# Side-chain changes in a minibinder for a DUF2442 protein

Our starting design was a 77-residue minibinder, modelled with its fourth strand lying alongside a strand of the target, a bacterial DUF2442 domain-containing protein.

Here is the target: MGILAIRADERVKDVRFTEETISVDLMDGRTITVPLVWYPRLLNATPEQRSQWKVSGGGYGIHWEEIDEDLSTEGMLRGAPAPRQNLSAAEGLAT

And here is the starting binder: SLYEEILTVEKEDNGEPMRLVSRLTVDEDGIAVLIDTITRGGYSAISVIVFPVAPEDIEDVVDMMREAHAAFARSPN

Backbone model:
């Protein structure tokens, strides 16, 4: 724990896309830009599918219902790969 | 800018190399820009924040950056 000169607030303010990136504005004024190649479901989604997002997780998550994708601001900030699907749902699809 | 600090740390995540570079600049008006870049697989994610900082607080910001870099190096993914 450091002494921060800034007030962190990692809740999602807005989400934008280019052909190659997703950018997320945080409530504290940060902007996170991450390459879409790290999130295959978003990379392969249409512009309309990408635009249909909702804030989740109390403000700390982004959910895309149609493509079943969930990202967290914490994961994006640390460079984490896309979260895996729920194992029960994955078992039904994989089997 | 009147101040600049660049920190770099590398790690592996399941055999994939990752690198975190953090660049802090502070101008003569005390406006800081902190850019964190995480590189993985030939691609980079970037985080940017702009904030005011008093001169006596700059070392504390750098210490926070060093702690974040140490945590990144130890973090499993």
């Amino acid at each position: 724990m450091g002494i921060l000169a800034i007030r962190a607030d990692e809740r999602v303010k807005d989400v934008r896309f280019t052909e190659e990136t997703i950018s997320v504005d945080l409530m504290d004024g940060r902007t996170i830009t991450v390459p879409l190649v790290w999130y295959p479901r978003l990379l392969n989604a249409t512009p309309e599918q990408r635009s249909q997002w909702k804030v989740s997780g109390g403000g700390y998550g982004i959910h895309w219902e149609e493509i079943d994708e969930d990202l967290s601001t914490e994961g994006m900030l640390r460079g984490a790969p896309a979260p895996r699907q729920n194992l029960s749902a994955a078992e039904g699809l994989a089997t | 800018s009147l101040y600049e600090e660049i920190l770099t740390v590398e790690k592996e995540d399941n055999g994939e190399p990752m690198r975190l570079v953090s660049r802090l600049t502070v101008d003569e008006d005390g406006i800081a820009v902190l850019i964190d870049t995480i590189t993985r697989g030939g691609y980079s994610a970037i985080s940017v924040i702009v904030f005011p900082v008093a001169p006596e607080d700059i070392e504390d910001v750098v210490d926070m950056m060093r702690e974040a870099h140490a945590a990144f190096a130890r973090s499993p993914n």

Binder residues I46 and V48 made backbone hydrogen bonds with target T33 and T31, and binder I49 rested against target R30. At the other end of this pairing, binder I38, R40, Y43 and A45 covered a patch around target W38 and G79.

Every structure and outcome here is a computed prediction, presumably a reasonable guess, but never a measurement. Each design was made from the best one so far, which I'll call the current lead.

## Y to G at position 43

Let's begin with binder Y43, which lay against target P35, V37 and W38. The binder bearing G here was predicted to engage the target far less tightly than the current lead, our starting design. It had no reliable bound position. Glycine removes the whole ring and makes a strand more flexible, and either could have hurt. Y43 stayed.

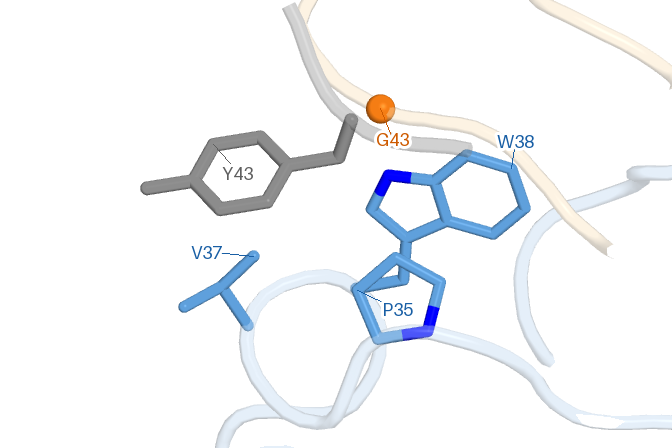
Y to G at position 43, with the old side chain in gray, the new residue in orange, and target P35, V37 and W38 in blue. Throughout, dashed lines are the polar contacts of just the one model drawn; the text counts only contacts that most of the models share.

## R to V at position 40

On the binder's third strand, R40 leaned on target W38 and hydrogen-bonded to the backbone of target G79. The V variant was a far worse predicted binder than the current lead, and its placement was uncertain. Valine suits strands, but its side chain cannot donate that hydrogen bond and probably lacked the reach for W38.

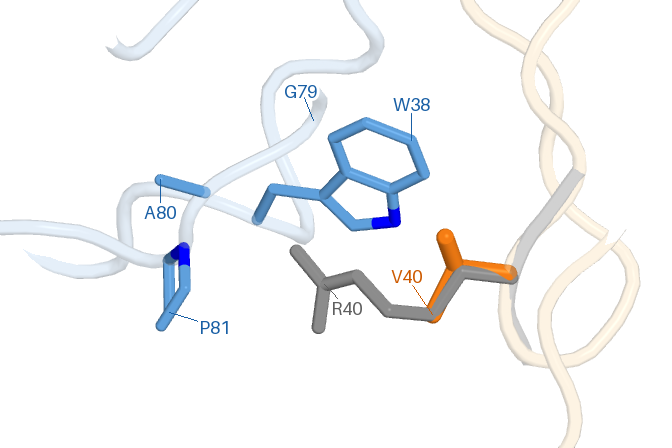
R to V at position 40, laid onto the earlier pose beside target W38, G79, A80 and P81.

## A to Q at position 45

Binder A45, on the fourth strand, tucked its methyl group against target V34 and W38. Changing it to Q brought a large loss in predicted affinity relative to the current lead. No convincing complex emerged. A long polar side chain presumably fitted poorly in this snug, nonpolar spot.

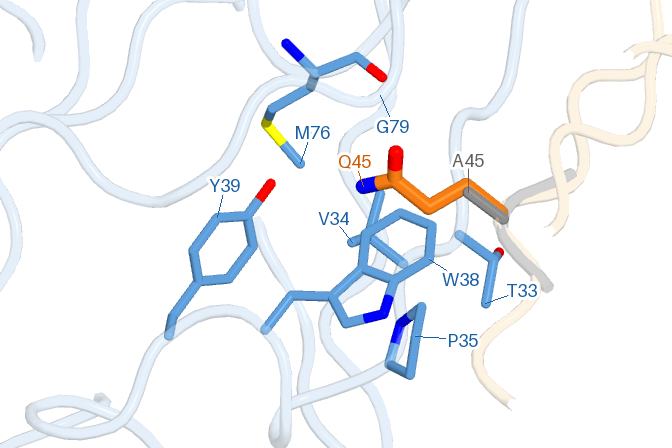
A to Q at position 45, laid onto the earlier pose, with target residues including V34, P35 and W38.

## A to I at position 45

The next design put I in place of that same alanine, next to target V34 and W38. This binder was expected to hold the target far less tightly than the current lead, and it could not be placed with confidence. Since isoleucine is nonpolar, the likelier trouble was its bulk.

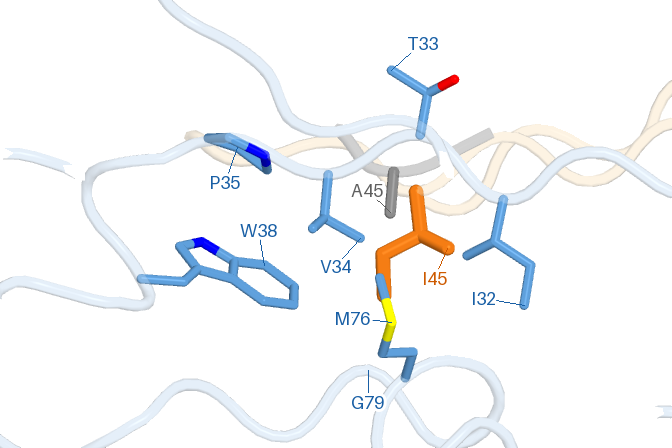
A to I at position 45, with target residues including I32, V34 and W38.

## V to T at position 48

Binder V48 paired with target T31, backbone to backbone. With T here, the variant was about as good a predicted binder as the current lead. The backbone bond persisted. Threonine has much the same branched shape as valine, which probably kept the strand in order. The change was not carried forward.

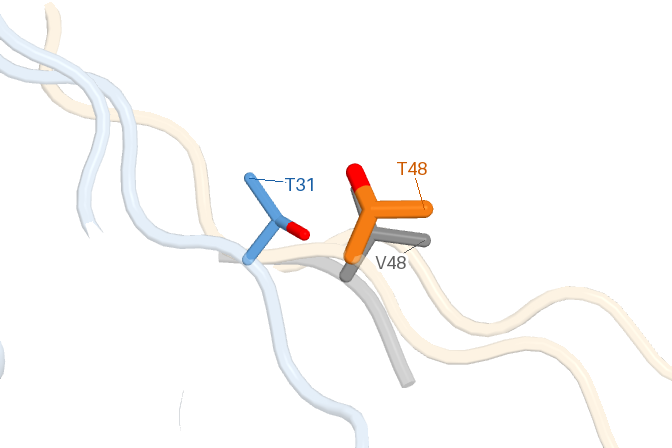
V to T at position 48, with target T31.

## R to E at position 40

This change reversed the charge of binder R40, the partner of target W38 and G79. Predicted affinity fell far below that of the current lead, and no dependable binding arrangement appeared. Glutamate's carboxylate cannot donate a hydrogen bond to a backbone carbonyl, and it is probably a poor neighbor for the electron-rich face of a tryptophan.

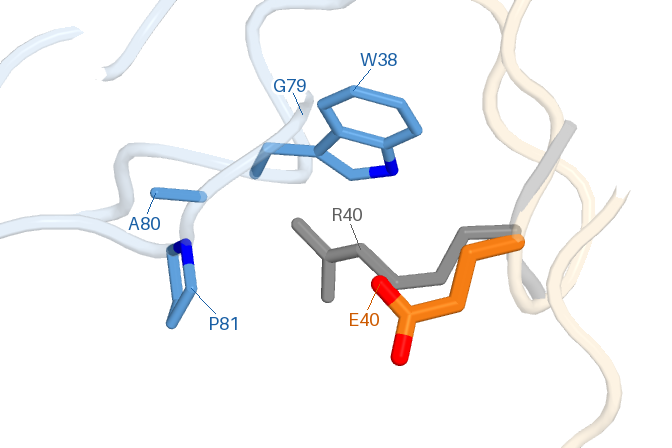
R to E at position 40, superimposed on the earlier pose with target W38, G79, A80 and P81.

## I to F at position 49

Binder I49 sat just past the paired stretch, touching target R30. The binder bearing F here was predicted to engage the target far more tightly than the current lead, and it took over that role.

F49 kept the contact with R30 and also reached target I6, while binder D57 picked up a contact with target I3. The larger ring may have bridged the target's strand and its N-terminal segment, helping that segment settle against the binder.

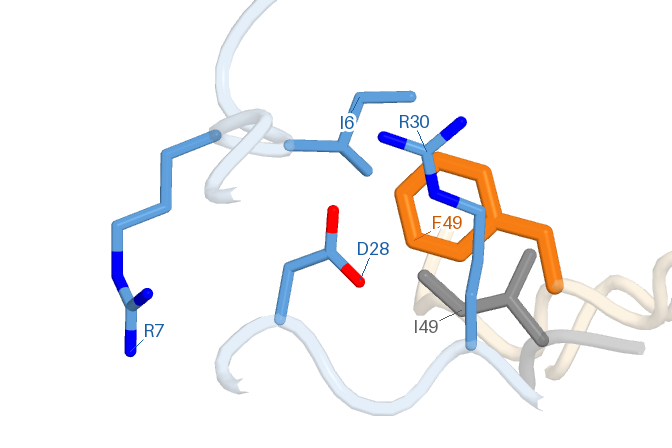
I to F at position 49, with target I6, R7, D28 and R30.

## R to K at position 40

In the current lead, now carrying F49, binder R40 touched target P81 as well as W38 and G79. The K variant was a far worse binder in the prediction, with no well-defined position on the target. So positive charge alone seemed insufficient. Arginine's flat guanidinium group can lie on a ring while donating hydrogen bonds, a geometry that lysine probably could not reproduce.

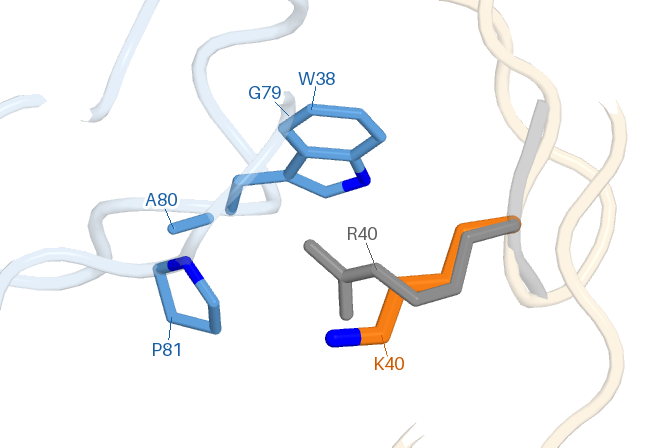
R to K at position 40, with target W38, G79, A80 and P81.

## P to Y at position 52

Binder P52, further along the fourth strand, had no consistent contact with the target. Putting Y there gave a large predicted loss of affinity against the current lead, and left the complex uncertain. The contacts don't explain this result. Proline may have been maintaining the binder's local shape.

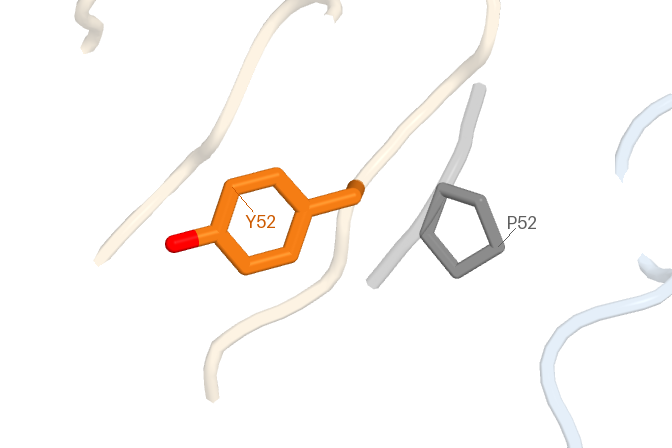
P to Y at position 52, laid onto the earlier pose, with no target residue near enough to draw.

## A to T at position 45

Here binder A45, against target V34 and W38, became T. The modelled binding was far weaker than for the current lead, and no trustworthy placement was found. Threonine is only modestly larger, but it branches right beside the backbone and adds a hydroxyl group. Even that seemed too much for this space.

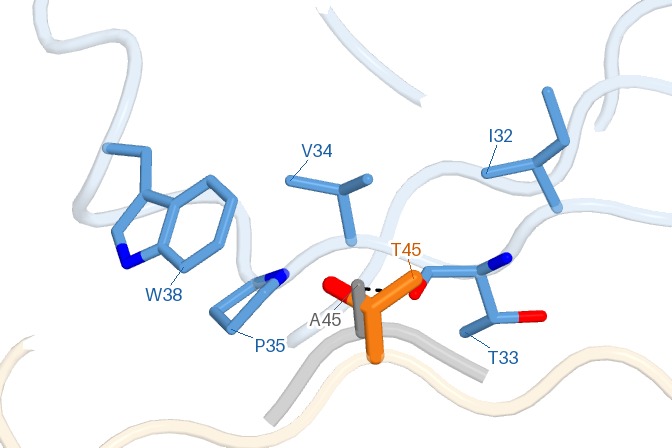
A to T at position 45, with target I32, T33, V34, P35 and W38.

## R to I at position 40

This design placed I where binder R40 had met target W38, G79 and P81. It was computed to be a far worse binder than the current lead.

The binder shifted on the target. Its I40 touched target G79 and A82, without the W38 contact or the hydrogen bond, and its F49 lost touch with target I6. Nonpolar packing apparently could not replace arginine's hold, and the effect spread across the interface.

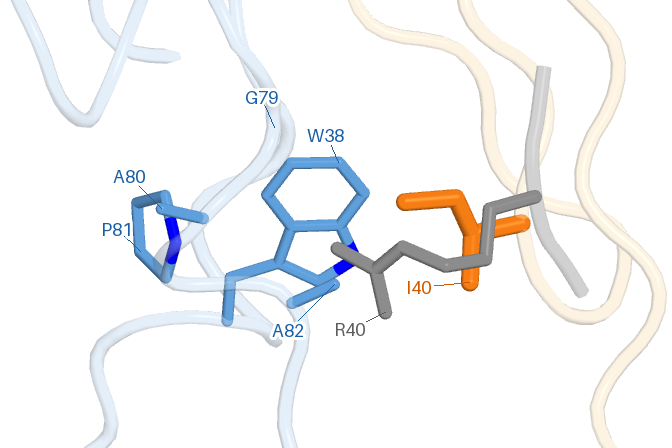
R to I at position 40, with target W38, G79, A80, P81 and A82.

## A to V at position 45

Now consider V in place of binder A45, the neighbor of target V34 and W38. The result was a large drop in predicted affinity from the current lead.

The binder moved, and V45 met target I32 and L77 instead. Binder Y43 gained contacts with target V34 and G79 and a hydrogen bond to the backbone of M76, but left P35. Binder I38 lost target R78, and binder R40 lost target W38. I read this as extra bulk forcing a poorer fit, which the new contacts did not make up for.

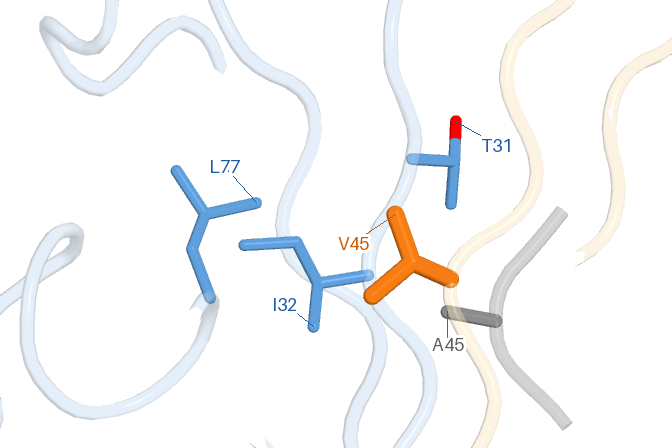
A to V at position 45, with the old binder laid onto the new pose beside target T31, I32 and L77.

## A to L at position 45

Leucine, which branches further from the backbone, was also tried where binder A45 met target V34 and W38. The binder bearing it was predicted to engage far less tightly than the current lead, and its position was unresolved. Moving the branch outward did not help, again suggesting that size was the limit.

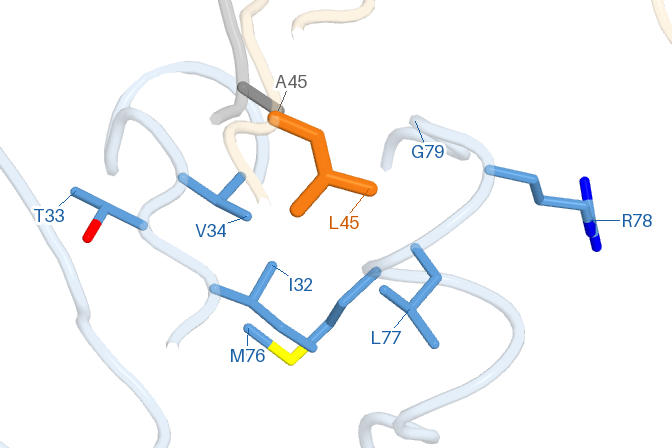
A to L at position 45, laid onto the earlier pose, with target residues including I32, V34, M76 and L77.

## D to L at position 57

On the binder's first helix, D57 lay against target I3. The L variant was a better predicted binder than the current lead and replaced it, so L57 joined F49.

Yet L57 only grazed I3, binder R40 lost its contact with target P81, and binder M64 lost its contact with target L4. These contacts don't account for the gain. Removing a charge near a nonpolar residue may have helped, as may leucine's greater preference for helices.

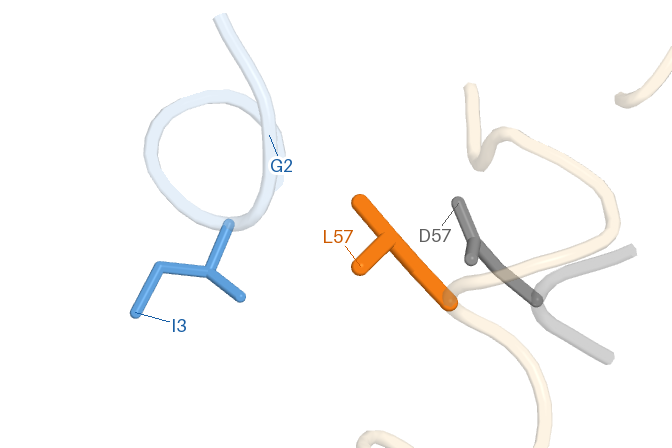
D to L at position 57, with target G2 and I3.

## I to H at position 38

Binder I38, on the third strand, pressed against target R78 and G79. With H there, predicted affinity suffered a large loss compared with the current lead, and no clear binding mode remained. Histidine is flatter, more polar and less inclined to form strands, so it may have weakened both the packing and the support for nearby R40.

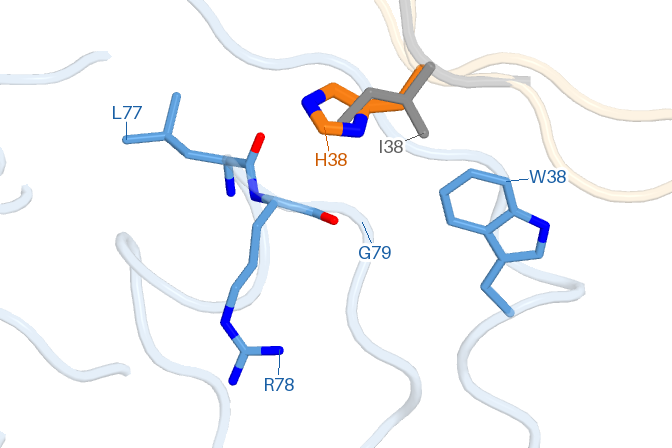
I to H at position 38, overlaid on the earlier pose with target W38, L77, R78 and G79.

## S to T at position 47

Binder S47, in the middle of the paired strand, only brushed target R30, T31, I32 and L77. The binder bearing T was predicted to engage the target more tightly than the current lead, and the change was kept. T47 made firmer contact with target R30 and L77. Its extra methyl group probably filled a small gap, and threonine's preference for strands may have steadied the pairing.

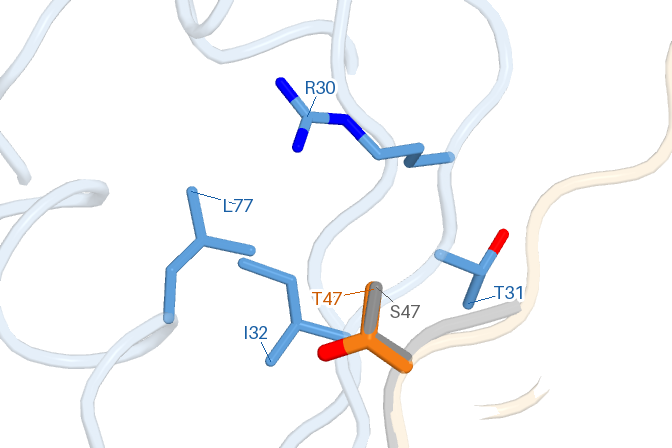
S to T at position 47, with target R30, T31, I32 and L77.

## The changes together

The best design overall combined I to F at position 49, D to L at position 57 and S to T at position 47.

Its sequence was: SLYEEILTVEKEDNGEPMRLVSRLTVDEDGIAVLIDTITRGGYSAITVFVFPVAPELIEDVVDMMREAHAAFARSPN

It was predicted to bind far better than the start, with a confidently modelled interface. The original strand pairing and the cluster around target W38 remained. Binder F49 now lay against target G29 and R30, while binder P52 touched target I6. Elsewhere, binder M18 met target G79, binder M64 met target M1 and G2, and binder N77 hydrogen-bonded to target R78.

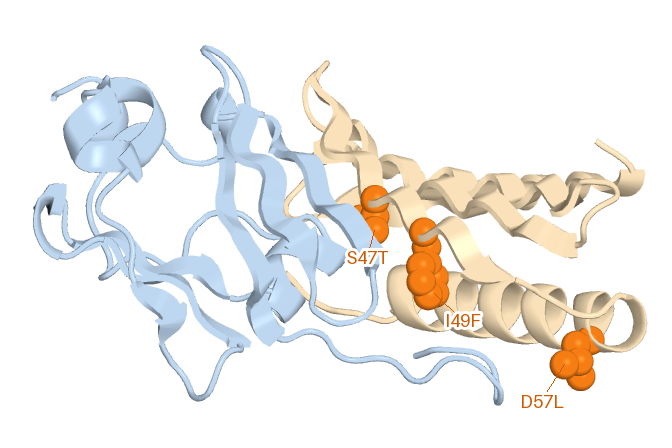
The whole final complex, with the target in pale blue, the binder in pale orange, and side chains that differ from the start as orange spheres.

## What this target wants from a binder

The predictions favor a binder strand that pairs with target T33 and T31 through the backbone at positions 46 and 48, with V or T serving about equally at 48. Along that strand, they favor a small branched T at 47, facing target R30 and L77, and an aromatic F at 49, beside target R30. Near the target's N-terminus, they prefer L to D at binder position 57 and P to Y at 52, for less certain reasons.

Around target W38 and G79, the predictions favor a nonpolar, branched I at binder position 38, the aromatic ring of Y at 43, and R at 40, where it can both rest on the tryptophan and bond to the target's backbone. They argue against H at 38, G at 43, and V, I, E or even K at 40. At binder position 45 they favor the small methyl group of alanine: every larger side chain tried there, polar or not, was predicted to bind far worse.